Tuning a nanobody against alpha-N-arabinofuranosidase 2

A tryptophan in one of the target's loops is the landmark of this site, offering a broad aromatic ring that the starting nanobody touches with both CDR1 and CDR3. Other loops add a tyrosine, a phenylalanine and exposed backbone groups. The target is alpha-N-arabinofuranosidase 2 from Enterobacteriaceae, possibly just one domain of it.

Target sequence: MQTWPNPFIEQRADPYILHHEGQYYFIASVPEYDRLEIRRADSLEGLRSADEVVVWRKPDTGPMSQLIWAPELHWIDGKWYIYFAATHTQALDKLGMFQHRMFALECSDSDPLTGTWVEKGQIQTRSIPLRWMRPPLFTRENAGICGRKKPRISPVTRTCTCAKWKTRGR

Starting nanobody (VHH, 113 residues): EVQLVESGGGVVQPGGSLRLSCVASRITSSLEAVAWYRQTPGNQRDWLATILYLGSTSYADSVKGRFTVSRDNAKNTVYLQMNSLRPEDTALYYCRDLIRDYWGQGTLVTVSS

Structure prediction before any mutation:
């Protein structure tokens, strides 16, 4: 068994992998919690050595200014989306919890690594398409609904996601 | 499924100390943002302390100055050092991965004379 000499891609807490049109895309929280990065490769093995590309950085202030984590990358209706958790403050609420909310970025360009990402604001339950409220399943199985076993977002927002990553040739 | 495992609980006299540990139950990705909670019977879990991956910490007022959260990223372990323990610190103590929302089963701390 080969092991990696440093805690690179396999040691991220919340990896998300999308297989799309022959490419594997990887996104996860970064330790600084201050930006979003994407990796792309022709294979899952290649993701380990792929360069990270910064596609968005948090602003200094505002609702998306703190603790950027739990990102997901999606291709929906001809556009790229990143959903992620962020908060305006590291201060805790009266229940001792971080104050995270869900936000979205949109990229209308074909290449999400070099395209322009536009902030779409906070995701509201009433405005979210049902397919985004049920976490995507990225496994080898045929399209089925993967029930959330572990939430990907802070305890303030309890969503159902499948946090596993799988190998799939497509 | 990955679960967190707390250890280091036990019985201690008032004024004593204990160090709790939090690890993942299987070799997986790094623990990143981790928090400690405690629970007494009939009550909700109370937040105590949080540590982020690069070492930034925060504490509830009730434990500030007595409890210290720390981490050893090479061992993928988070610690809670509890000093000057009081009978009201008697509780079941949990760690929680704040990004993936994993909890442990808890470790019991009893402070009694």
């Amino acid at each position: 068994m080969q092991t990696w000499p440093n805690p690179f891609i396999e040691q991220r807490a919340d990896p998300y992998i999308l297989h799309h049109e022959g490419q594997y895309y990887f996104i996860a929280s970064v330790p600084e919690y201050d930006r979003l990065e994407i990796r792309r490769a022709d294979s899952l093995e290649g993701l380990r050595s792929a360069d990270e590309v910064v596609v968005w950085r948090k602003p200094d202030t505002g609702p998306m200014s703190q603790l950027i984590w739990a990102p997901e990358l999606h291709w929906i209706d001809g556009k790229w989306y990143i959903y992620f958790a962020a908060t305006h403050t590291q201060a805790l609420d009266k229940l001792g919890m971080f104050q995270h909310r869900m936000f979205a970025l949109e990229c209308s360009d074909s290449d999400p690594l070099t395209g322009t990402w536009v902030e779409k604001g906070q995701i509201q339950t009433r405005s979210i398409p049902l397919r985004w409220m049920r976490p995507p399943l990225f496994t080898r199985e045929n399209a089925g609904i993967c029930g959330r076993k572990k939430p990907r977002i802070s305890p303030v927002t309890r969503t159902c996601t499948c946090a596993k990553w799988k190998t799939r040739g497509r | 499924e990955v679960q967190l495992v707390e250890s280091g609980g036990g019985v201690v006299q008032p004024g004593g100390s204990l160090r709790l540990s939090c690890v993942a139950s299987r070799i997986t990705s790094s623990l990143e943002a981790v928090a400690w909670y405690r629970q007494t019977p009939g009550n909700q879990r109370d937040w105590l302390a949080t540590i982020l991956y690069l070492g930034s910490t925060s504490y509830a007022d009730s434990v500030k100055g007595r409890f210290t959260v720390s981490r050893d990223n090479a061992k993928n372990t988070v610690y809670l050092q509890m000093n000057s323990l009081r009978p009201e610190d008697t509780a079941l103590y949990y760690c929680r991965d704040l990004i993936r929302d994993y909890w442990g089963q808890g470790t019991l701390v009893t402070v009694s004379s």

Every structure and binding effect here is a computed best guess, and none is a measurement. Residues are numbered sequentially along each chain, with no antibody numbering scheme.

1. Binder Leu52 to Lys, in CDR2, replaces a side chain resting against target Tyr33 and Leu67. The substitution yields a looser predicted binder than the starting design. The variant has no reliable pose, but a charged amine probably suits this hydrophobic spot less well than leucine does.

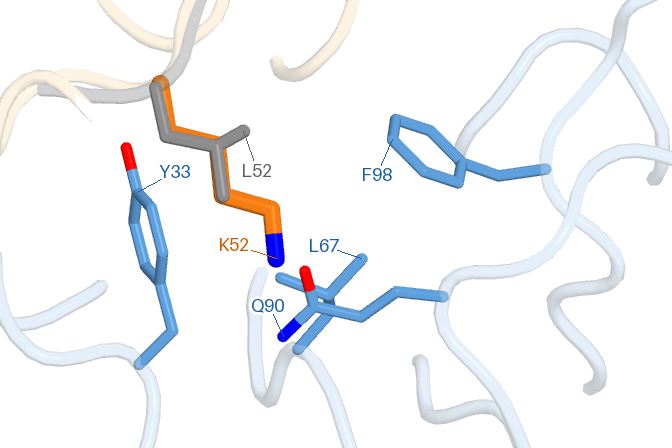
Leu52 to Lys, laid onto the earlier pose, with the old side chain gray, the new one orange, and target Tyr33, Leu67, Gln90 and Phe98 blue. In every panel, a dashed line is a polar contact in that particular model; only those that persist from model to model count as bonds in the text.

2. Binder Glu32 to Ile changes a CDR1 residue that lies against target Ala13 and hydrogen bonds to both its backbone and target Tyr33. In the prediction, this appears to compromise binding. No trustworthy complex emerges, and the likely problem is that a hydrocarbon side chain can make neither hydrogen bond.

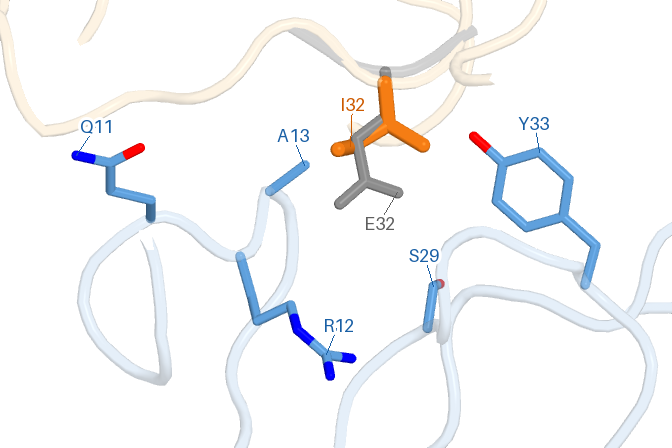
Glu32 to Ile on the earlier pose, near target Gln11, Ala13 and Tyr33.

3. Binder Tyr53 to Arg replaces a CDR2 ring that leans on target Pro31. The computed outcome is a loss of binding. The variant's placement is uncertain, but aromatic rings sit well against proline, and a flexible, charged arginine may be a poor stand-in.

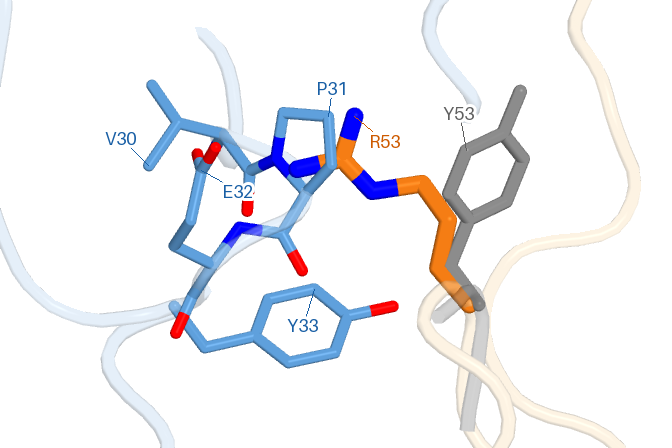
Tyr53 to Arg on the earlier pose, near target Pro31, Glu32 and Tyr33.

4. Binder Thr50 to Val swaps a hydroxyl for a methyl where CDR2 meets target Phe98. Once valine is introduced, the modelled interaction weakens, and no dependable pose remains. The two side chains are nearly the same shape, so the hydroxyl may matter, although the contacts do not show why.

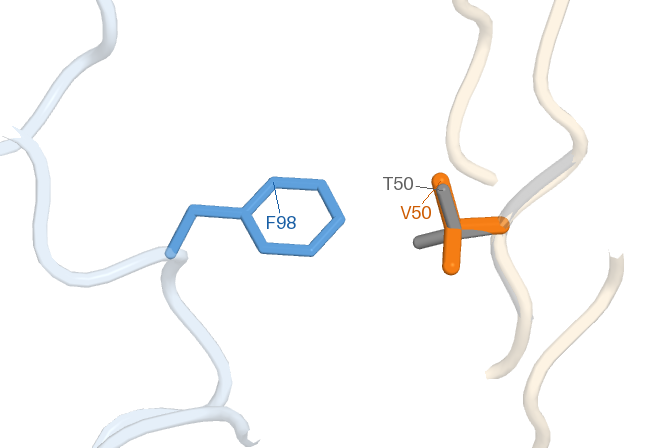
Thr50 to Val on the earlier pose, beside target Phe98.

5. Binder Leu54 to Ser shortens a CDR2 side chain covering target Pro31 and Glu32. This variant is predicted to be a weaker binder than the running best, still the starting design. It cannot be placed with confidence; serine is presumably too small and polar to cover the same surface.

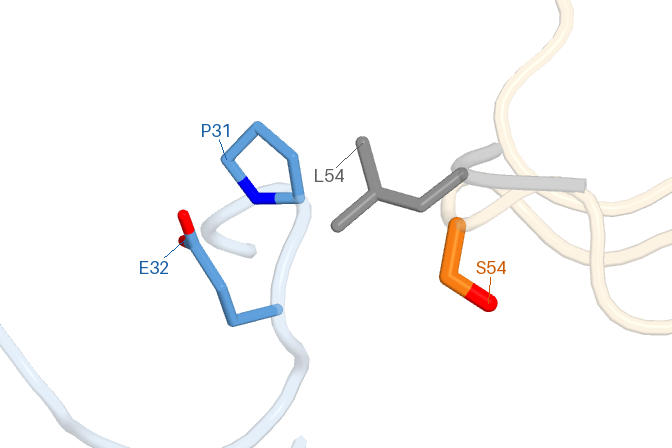
Leu54 to Ser on the earlier pose, beside target Pro31 and Glu32.

6. Binder Leu98 to Met alters the CDR3 residue touching target Phe98. This yields a binder predicted to be about equivalent to the running best, so leucine stays. The pose shifts, but methionine touches the same ring, suggesting that one aliphatic side chain simply does the job of the other.

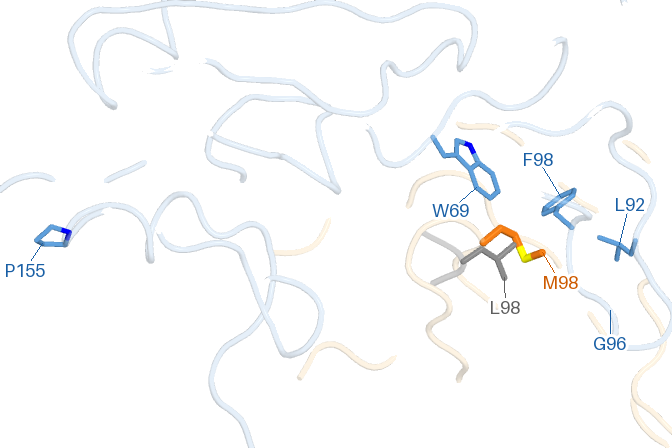
Leu98 to Met, with target Trp69, Leu92, Gly96 and Phe98.

7. Binder Thr28 to Gly removes a CDR1 side chain that only grazes target Glu10. This appears to boost predicted binding, and the variant becomes the running best. In a shifted pose, glycine just brushes target Asn6 and Glu10. Such faint contacts do not explain the gain, though extra backbone freedom might help the loop settle.

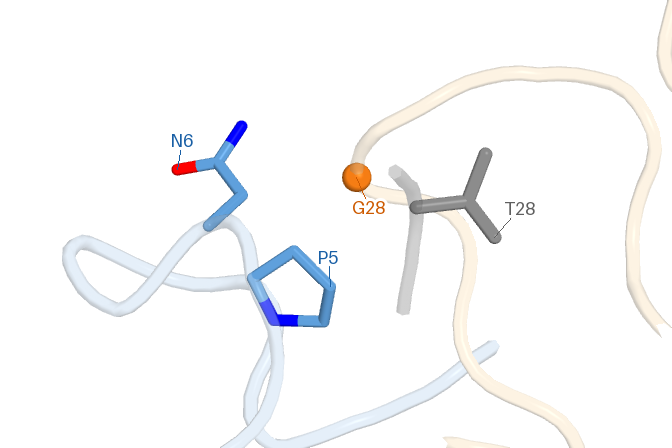
Thr28 to Gly, with target Pro5 and Asn6.

8. Binder Glu32 to Gln neutralizes a residue that, in the current pose, touches target Ala13 and hydrogen bonds to target Tyr33. The predicted outcome is no real change in binding, and glutamate stays. Glutamine keeps both contacts as the pose shifts, which suggests that hydrogen bonding matters more here than charge.

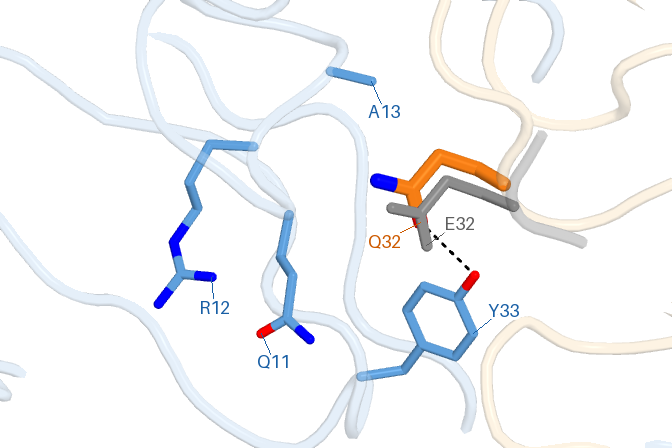
Glu32 to Gln, with target Gln11, Arg12, Ala13 and Tyr33.

9. Binder Tyr53 to Ile removes a ring now resting on target Pro31 and Tyr33. With isoleucine in place, the computed interaction weakens, leaving no convincing pose. Since arginine also loses ground here, the position seems to favor tyrosine's flat ring or its hydroxyl, and hydrophobicity alone looks insufficient.

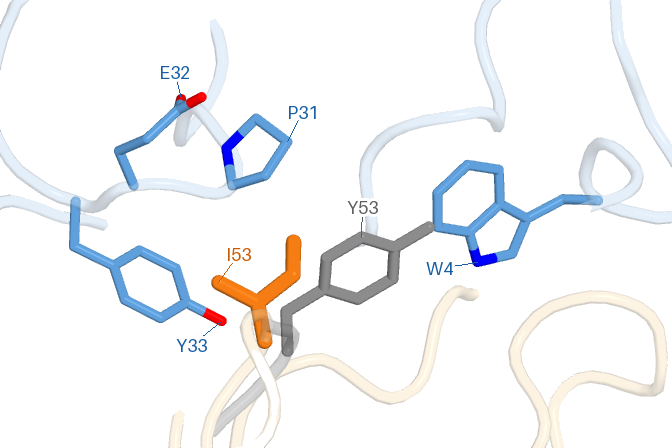
Tyr53 to Ile on the earlier pose, near target Trp4, Pro31 and Tyr33.

10. Binder Leu98 to Tyr puts an aromatic ring where leucine contacts only target Phe98. This variant is predicted to be a far stronger binder than the running best, and Tyr98 is carried forward with Gly28. The tyrosine nestles against target Trp69, Gly96 and Phe98 and hydrogen bonds to the Gly96 backbone. The pose shifts too, bringing binder Trp47 against target Leu95 and binder Thr50 against target Leu92. A broad ring with a polar tip probably fills and anchors this space as neither leucine nor methionine can.

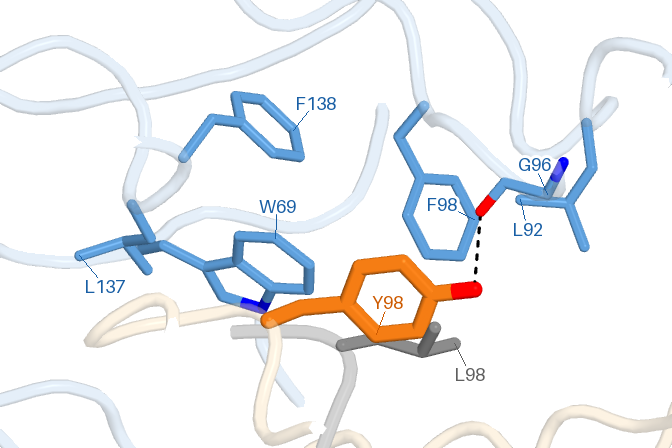
Leu98 to Tyr, with target Trp69, Leu92, Gly96 and Phe98.

11. Binder Ser30 to Thr adds a methyl to a CDR1 residue sitting against target Ala13. The substitution yields a far looser predicted binder. Threonine holds no consistent target contact, and the pose moves. Binder Glu32 loses its hydrogen bond to the target Ala13 backbone, while binder Ala33 and Arg96 come away from target Trp69 and Met97, respectively. The added branch may crowd or reshape the loop, with effects spreading across the interface.

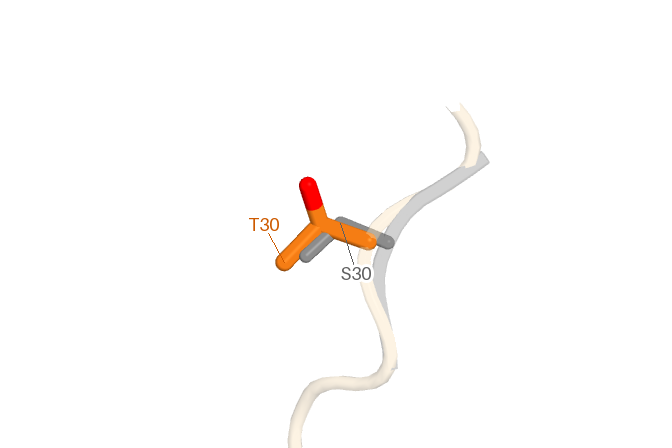
Ser30 to Thr, with the old binder laid onto the new pose and no target residue close enough to draw.

12. Binder Glu32 to Tyr replaces a residue that, in the running best, touches target Ala13 and hydrogen bonds to its backbone and to target Tyr33. As modelled, this appears to compromise binding severely. There is no reliable pose to inspect. Tyrosine can hydrogen bond, but its ring is probably too bulky to put the hydroxyl where it is needed.

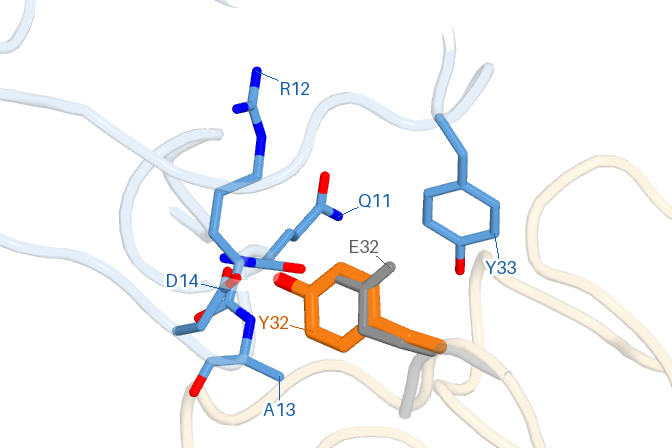
Glu32 to Tyr on the earlier pose, near target Ala13, Asp14 and Tyr33.

13. Binder Glu32 to Asp trims one methylene from that same side chain, which bridges target Ala13 and Tyr33. The outcome is a predicted gain in binding, and Asp32 joins Gly28 and Tyr98 in the running best. Aspartate gives up Ala13 but keeps the hydrogen bond to target Tyr33 and now also lies against it. In the shifted pose, binder Tyr53 gains a backbone hydrogen bond to the same tyrosine. The shorter side chain plausibly lets CDR1 and CDR2 close more snugly around it.

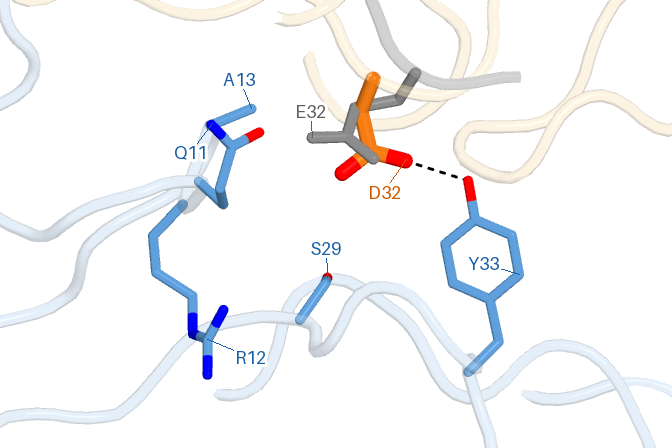
Glu32 to Asp, with target Ala13, Ser29 and Tyr33.

14. Binder Ile99 to Phe enlarges a CDR3 residue tucked against target Asp14, Trp69 and Ala70. Once phenylalanine is introduced, predicted binding persists essentially unaltered, so isoleucine stays. The ring keeps target Asp14 and Trp69 and trades Ala70 for Ala13 and Ser29. As the pose shifts, binder Ser30 leaves target Ala13 and binder Arg100 leaves target Asp14, so gains and losses may cancel.

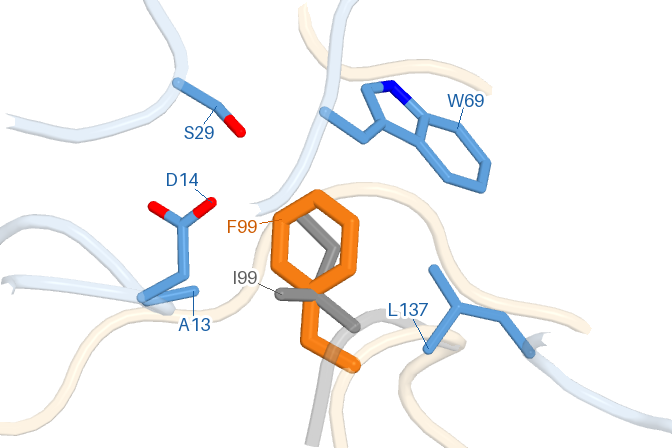
Ile99 to Phe, with the old binder laid onto the new pose, near target Ala13, Asp14, Ser29 and Trp69.

15. Binder Asp32 to Pro replaces the carboxylate that touches and hydrogen bonds to target Tyr33. This variant is expected to be a far weaker binder than the running best, so aspartate stays. No credible pose is found. Proline's side chain cannot make that hydrogen bond, and its constrained backbone may also distort CDR1.

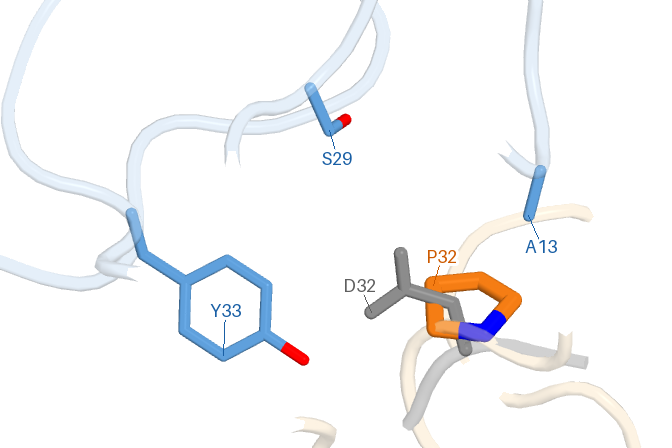
Asp32 to Pro on the earlier pose, near target Ala13, Ser29 and Tyr33.

The best design overall carries Thr28 to Gly, Glu32 to Asp and Leu98 to Tyr. It is predicted to bind far better than the start, with a confidently modelled interface.

Final sequence: EVQLVESGGGVVQPGGSLRLSCVASRIGSSLDAVAWYRQTPGNQRDWLATILYLGSTSYADSVKGRFTVSRDNAKNTVYLQMNSLRPEDTALYYCRDYIRDYWGQGTLVTVSS

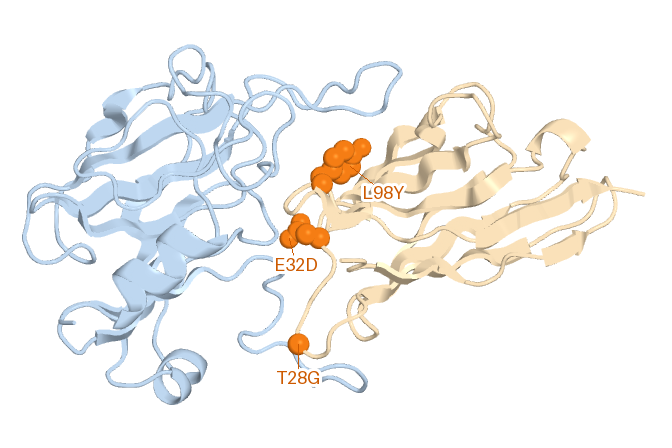
The final complex, with the target pale blue, the binder pale orange and the side chains that differ from the start as orange spheres.

So what does this target want? The predictions favor tyrosine at binder position 98, fitting against target Trp69 and Phe98 and hydrogen bonding to the target Gly96 backbone. At binder position 32 they favor a compact hydrogen bonding partner for target Tyr33, with aspartate ahead of glutamate and glutamine about level with glutamate. Nearby in CDR1, they prefer the small Gly28 and Ser30 to threonine.

In CDR2, the favored residues are Thr50 against target Leu92 and Phe98, and Leu52, Tyr53 and Leu54 around the target's Pro31 to Tyr33 stretch. Binder position 99, beside target Trp69, accepts isoleucine or phenylalanine. The binder's framework Tyr37 and Trp47 also contact the target loop around Leu95, though no variant tests them.

The substitutions to avoid, by these predictions, are isoleucine, tyrosine or proline at binder position 32, lysine at 52, arginine or isoleucine at 53, and serine at 54. Even conservative swaps deserve caution, since valine at 50 lowers predicted binding and threonine at 30 lowers it sharply.